# Redesigning a nanobody against a LysR-family protein

The target is a LysR-family regulatory helix-turn-helix protein from *Paracidovorax cattleyae*.

Target sequence: MASMYLPHLAYLRAVIEHGSFAAAARVCGVSQPAVSHGMRMLQARFDAPLLVREGRRRVPTELALRVAAESRPLAEGIEALVPGGQGRHPAAPGCCAPA

Starting nanobody, numbered sequentially rather than by an antibody scheme: QVQLQESGGGLVQAGGSLRLSCAASGSISSHSRMDWDRQAPGKQRELVATIIGNVFIRYADSVKGRFTISRDNAKNTVYLQMNSLKPEDTAVYYCNARLFDVDGPPEEYWGQGTQVTVSS

Co-folded model of the target and the binder:
Amino acid sequence: MASMYLPHLAYLRAVIEHGSFAAAARVCGVSQPAVSHGMRMLQARFDAPLLVREGRRRVPTELALRVAAESRPLAEGIEALVPGGQGRHPAAPGCCAPA
Amino acid sequence: QVQLQESGGGLVQAGGSLRLSCAASGSISSHSRMDWDRQAPGKQRELVATIIGNVFIRYADSVKGRFTISRDNAKNTVYLQMNSLKPEDTAVYYCNARLFDVDGPPEEYWGQGTQVTVSS
Repeated sequence: MASMYLPHLAYLRAVIEHGSFAAAARVCGVSQPAVSHGMRMLQARFDAPLLVREGRRRVPTELALRVAAESRPLAEGIEALVPGGQGRHPAAPGCCAPA
Repeated sequence: QVQLQESGGGLVQAGGSLRLSCAASGSISSHSRMDWDRQAPGKQRELVATIIGNVFIRYADSVKGRFTISRDNAKNTVYLQMNSLKPEDTAVYYCNARLFDVDGPPEEYWGQGTQVTVSS
């Protein structure tokens, strides 16, 4: 199975943690269209929706929550392999700007 | 249209335990973000724990291993189990809910807070 594109997973985590495309874009330092595009690419990859309409709002699906939760330790595990660059900060992780 | 009510605070000896509850009245979906924050006298409010759905859980470093957040969606309630309490955990603890809207700002609601005092 081909690996998932890590920046799109980071966008998903930021959307989940910060609650909107605009907030995720700000935290990740990318445009809102880039976040939206990444979400569409992940939906195509999973062949399943990551967002669903609930009344007037679009909210994450259960799959989106699970992908966000499971992708974080994978990202942290990969970052732990990077030589010499690990700083610990008390701030909650944003979008995955690598350390 | 959402009201949050904290309970379970009180006075406890160092090393003791408390369990806080945050009951929501109104529509809170199971995928909403629920936080516990705290504010000690003279300090800024700080995030203690976050739960999103039932699977995305995070803690402040100062409470990892001692505090556990959980939620019961059937009861519309979030819990904070606080073990091995220290005097520096003394604060007002607040419940916060954020309702998702990926196209706009999330709606945010706060409870009134519950006092936790840890005596040495």

All structures and outcomes here are computed predictions, not laboratory measurements.

## Phe56→Val

Should Phe56→Val be avoided?

Prediction: Not necessarily; it is about neutral against the starting design, our first baseline.

In the binder's CDR2 loop, Phe56 rests against target Glu17, Ala68 and Ala69. The smaller valine only grazes target Ile16, Leu65 and Ala69, so the ring appears dispensable. The baseline stays, since only improvements carry forward.

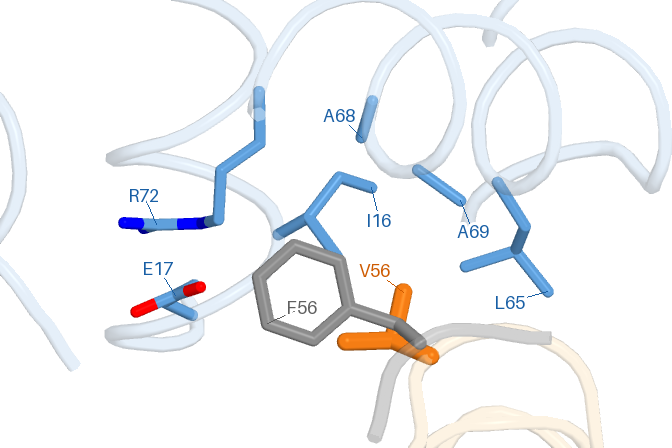
Phe56→Val, with the old side chain gray, the new one orange, and target residues including Glu17, Leu65 and Ala69 blue. The close-ups each come from a single predicted structure, whose polar contacts are dashed; the text counts only contacts that most of the models share.

## Asp103→Phe + Pro106→Ser

Would Asp103→Phe + Pro106→Ser hurt the binder's grip?

Prediction: No, binding is expected to hold steady.

In CDR3, position 103 trades a salt bridge with target Arg58 for packing against that arginine and Phe21. Serine gives up proline's contact with target Gly19. These changes may offset each other, or each may matter little.

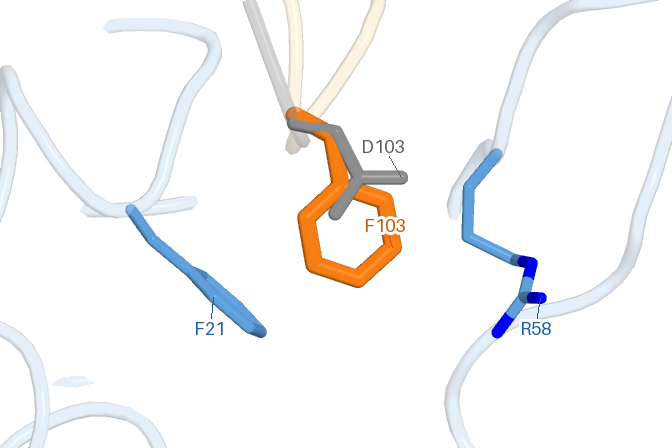
Asp103→Phe beside target Phe21 and Arg58.

## Asp101→Glu

Does the Asp101→Glu variant bind less well than the baseline?

Prediction: No, about as well in the model.

Glutamate keeps this CDR3 position's backbone hydrogen bond to target Gly19 and forms a salt bridge with target Arg57. Binder Val102 loses its backbone bond to target Arg58, perhaps cancelling the gain.

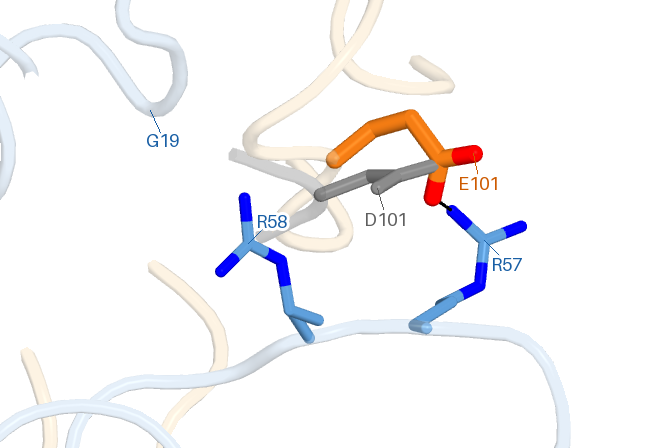
Asp101→Glu with target Gly19, Arg57 and Arg58.

## Gly53→Tyr + Val102→Trp

How is binding affected by Gly53→Tyr + Val102→Trp?

Prediction: Negatively, so the baseline stays.

In CDR2, Tyr53 hydrogen-bonds to target Glu62 and leans on Leu65. In CDR3, Trp102 contacts target Val15, Phe21, Leu51 and Pro60 but loses valine's backbone bonds to target Phe21 and Arg58. Its bulk may pry the backbones apart, though neither substitution is tested alone.

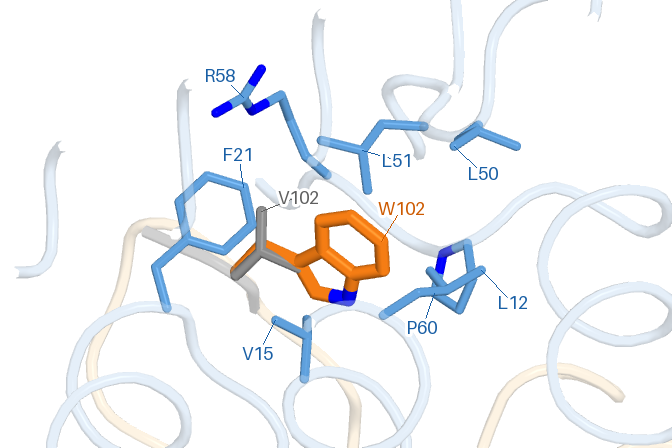
Val102→Trp among target residues including Phe21, Leu51 and Arg58.

## Arg98→Leu

Does Arg98→Leu disrupt association with the target?

Prediction: No, modelled association is essentially unaffected.

Binder Arg98, in CDR3, has no consistent target partner. Leucine only brushes target His18 and Gly19, apparently too lightly to matter here.

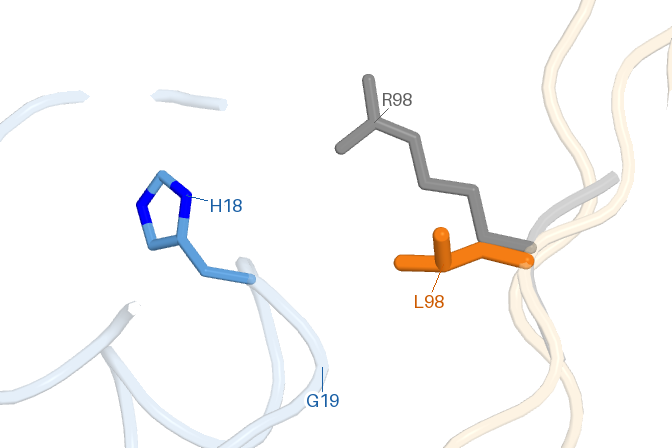
Arg98→Leu near target His18 and Gly19.

## Asn54→Thr

Should Asn54→Thr be avoided?

Prediction: Not necessarily; it makes little difference.

This CDR2 asparagine makes no lasting contact, and threonine just reaches target Glu62. Exchanging small polar residues at the rim seems to cost little.

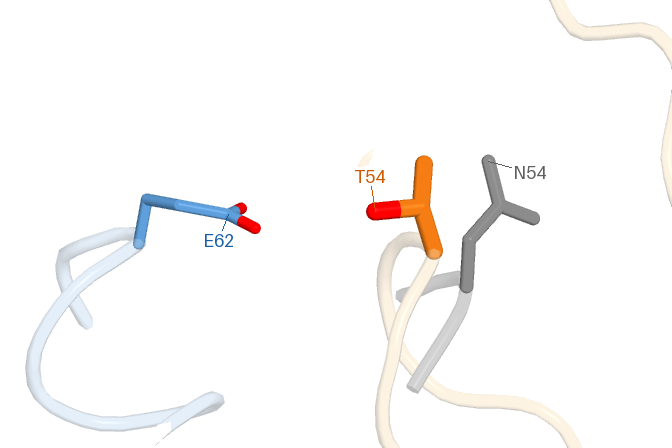
Asn54→Thr near target Glu62.

## Asn54→Thr + Gly104→Glu

Would Asn54→Thr + Gly104→Glu loosen the binder's hold?

Prediction: No, computed binding stays about level.

Thr54 again grazes target Glu62, while Glu104 in CDR3 skims target Gly19 and Ser20, as glycine does. Binder Asp101 gains a hydrogen bond to the backbone of target Arg58, without evident benefit.

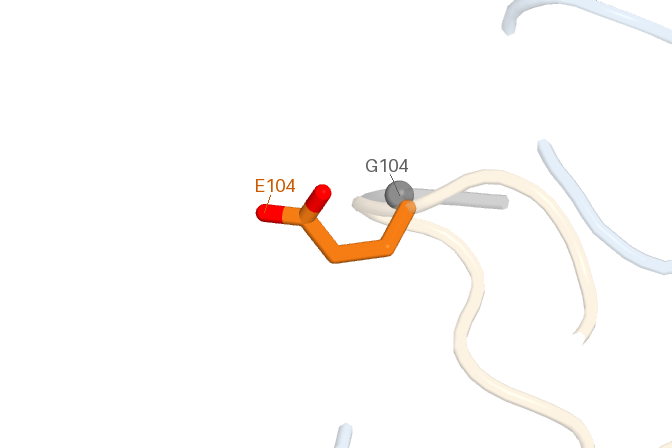
Gly104→Glu, with no target residue close enough to draw.

## His31→Met

Does the His31→Met variant bind less well than the baseline?

Prediction: No, it is expected to bind about as well.

Both side chains lie against target Leu65, suggesting that this CDR1 contact does not depend on histidine's polar ring.

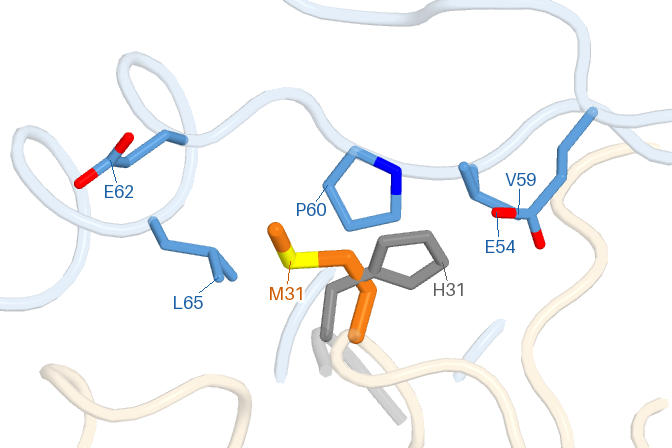
His31→Met with target residues including Val59, Glu62 and Leu65.

## Asp101→Tyr

How does Asp101→Tyr affect binding?

Prediction: Negatively; modelled binding weakens.

Tyrosine packs against and hydrogen-bonds to target Arg56 and Arg57, but its backbone bond to target Gly19 disappears. So does the bond from binder Val102 to target Arg58. Glutamate at 101 tolerates that second loss, so the missing Gly19 bond or negative charge is the likelier cause.

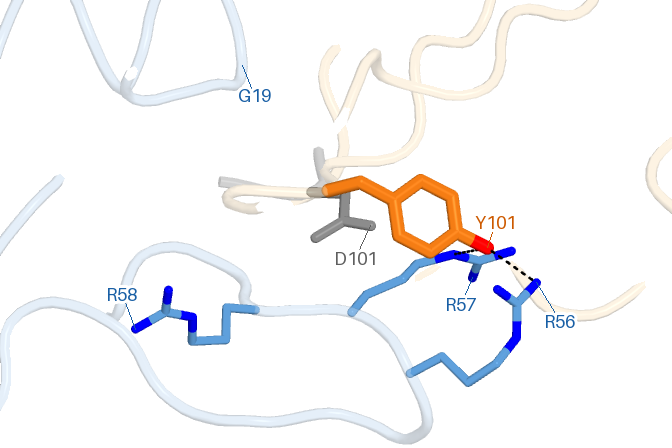
Asp101→Tyr with target Gly19, Arg56, Arg57 and Arg58.

## Arg58→His

Does the binder substitution Arg58→His disrupt association?

Prediction: No, computed association hardly changes.

The binder's Arg58, in CDR2, lies against the similarly charged target Arg72. Histidine contacts target Ala92 instead, while binder Phe56 picks up Arg72. Removing the apparent repulsion brings no net gain.

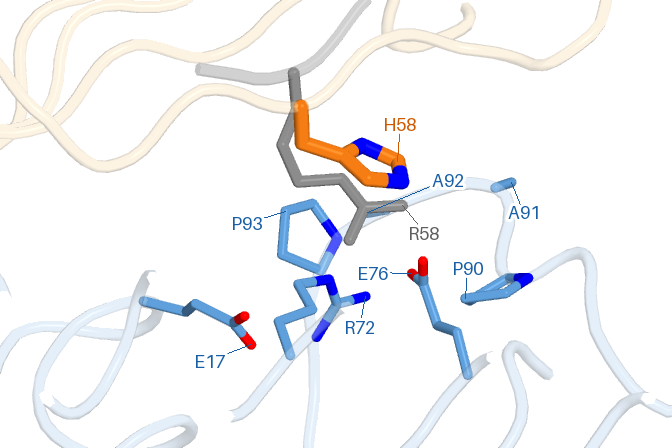
Binder Arg58→His with target residues including Glu17, Arg72 and Ala92.

## Phe56→Val + Arg98→Leu

Should Phe56→Val + Arg98→Leu be avoided?

Prediction: No, the pair boosts predicted binding, and both substitutions enter the baseline.

Val56 gives up the ring's packing and only grazes target Leu65 and Ala69, while position 98, previously unengaged, settles against target His18. Binder Arg33 gains a salt bridge with target Glu17, and binder Pro106 meets target Ser20.

Neither substitution helps alone. Together, removing a ring beside Glu17 and a charge near His18 may let this helix end fit more closely.

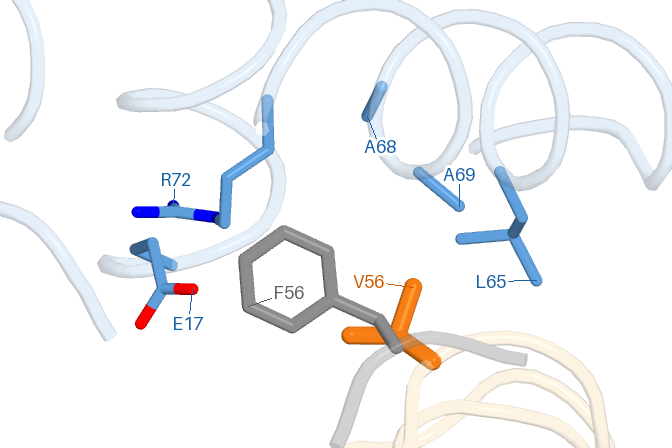
Phe56→Val with target Glu17, Leu65, Ala68, Ala69 and Arg72.

## Arg33→Met

Would Arg33→Met hurt the binder's grip?

Prediction: Yes, binding is expected to weaken against the new baseline.

In CDR1, Arg33 holds target Glu17 through a salt bridge and a hydrogen bond to its backbone. Methionine makes neither, merely brushing target Ile16 and Glu17, and CDR2 loses contacts with target Ile16 and Arg66. The arginine, which stays, looks like a polar anchor.

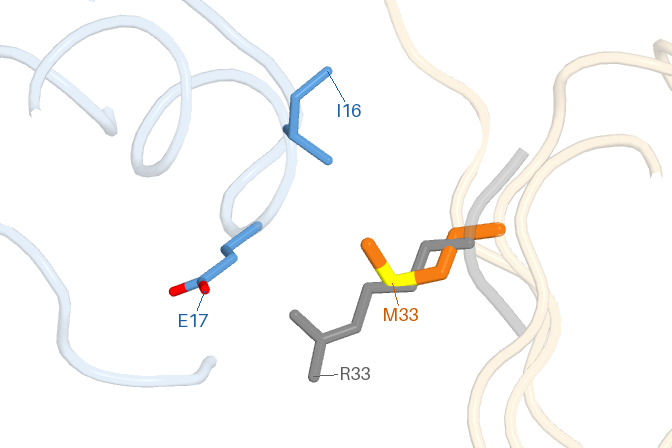
Arg33→Met beside target Ile16 and Glu17.

## Leu99→Trp + Val102→Met

Does the Leu99→Trp + Val102→Met variant bind less well than the baseline?

Prediction: No, about equally well in the model, so neither substitution is kept.

Trp99 presses on target Arg57, which leucine only skims. Met102 adds target Val15, Ser20 and Pro60 to valine's contacts and, unlike Trp102, preserves both backbone bonds. Those bonds may matter more than extra packing.

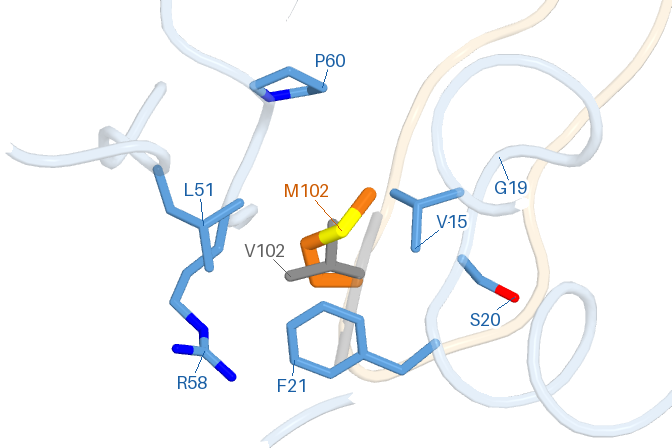
Val102→Met among target residues including Phe21, Leu51, Arg58 and Pro60.

## Ser29→Val

How is binding affected by Ser29→Val?

Prediction: Positively, and Val29 joins the baseline.

Serine's hydrogen bond to target Glu54 goes, and valine finds no regular partner. However, binder His31 gains contacts with target Glu54 and Val59, and binder Leu99 with target Arg57. The benefit may be indirect, arising from how CDR1 sits.

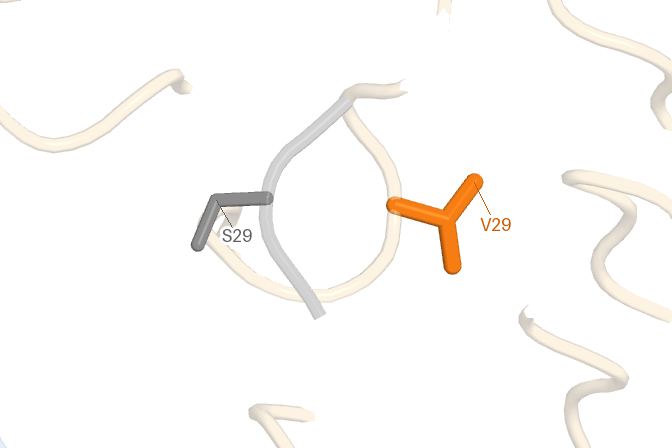
Ser29→Val, with the old binder laid onto the new pose and no target residue close enough to draw.

## Phe100→His

Does Phe100→His disrupt association with the target?

Prediction: No, it promotes modelled association, and His100 is carried forward.

Histidine retains phenylalanine's packing against target Ile16, Gly19, Val59 and Pro60, and the backbone's hydrogen bond to target Arg57. It adds a hydrogen bond to the backbone of Ile16. A ring that fills the site while satisfying a polar group plausibly explains the gain, although contacts elsewhere also rearrange.

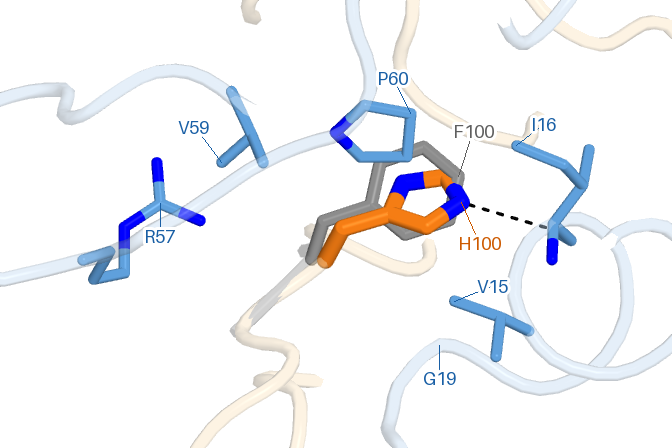
Phe100→His among target residues including Ile16, Gly19, Val59 and Pro60.

## Asp101→Arg

Should Asp101→Arg be avoided?

Prediction: Yes, computed binding drops sharply.

Arginine puts positive charge beside target Arg57 and loses the backbone bond to target Gly19. The pose shifts, and binder Arg33 loses its hydrogen bond to target Glu17. New polar contacts with target Glu62 do not compensate. Charge repulsion is a likely trigger.

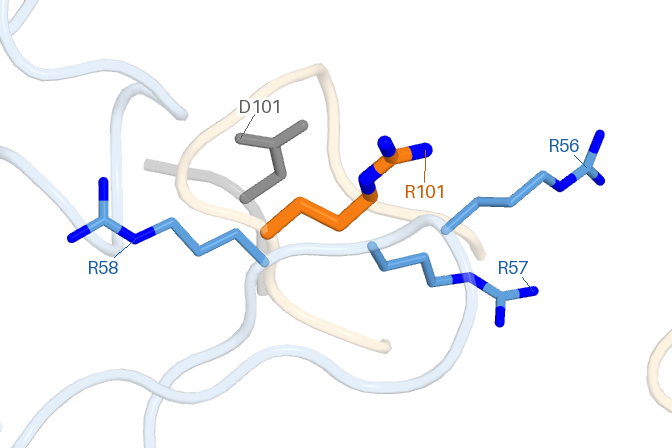
Asp101→Arg near target Arg56, Arg57 and Arg58, with the old binder laid onto the new pose.

## What this target wants from a binder

The best design carries Ser29→Val + Phe56→Val + Arg98→Leu + Phe100→His. It is predicted to bind far better than the start, with a confidently modelled interface.

Final sequence: QVQLQESGGGLVQAGGSLRLSCAASGSIVSHSRMDWDRQAPGKQRELVATIIGNVVIRYADSVKGRFTISRDNAKNTVYLQMNSLKPEDTAVYYCNALLHDVDGPPEEYWGQGTQVTVSS

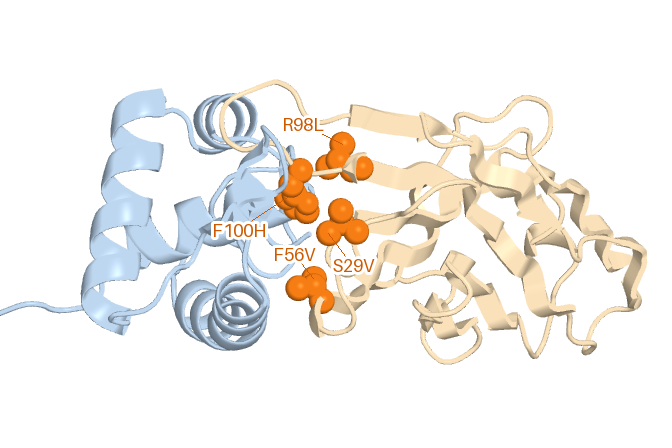
The final complex, with the target pale blue, the binder pale orange and side chains that differ from the start as orange spheres.

The predictions favor a CDR3 whose positions 101 and 102 pair backbone to backbone with target Gly19, Phe21 and Arg58. They prefer histidine over phenylalanine at binder position 100, and an acidic residue at 101, beside target Arg57. A moderately sized hydrophobic residue, valine or methionine, appears to suit 102.

Elsewhere on the binder, they favor Arg33 facing target Glu17, Val56 together with Leu98, and Val29, which rests against target Glu54 in the final model. Positions 31, 54, 58, 99, 103, 104 and 106 tolerate the substitutions tried.

The predictions argue against tyrosine and especially arginine at 101, methionine at 33, and Tyr53 combined with Trp102. Each of these costs hydrogen bonds to the target's backbone, and new contacts elsewhere do not appear to replace them.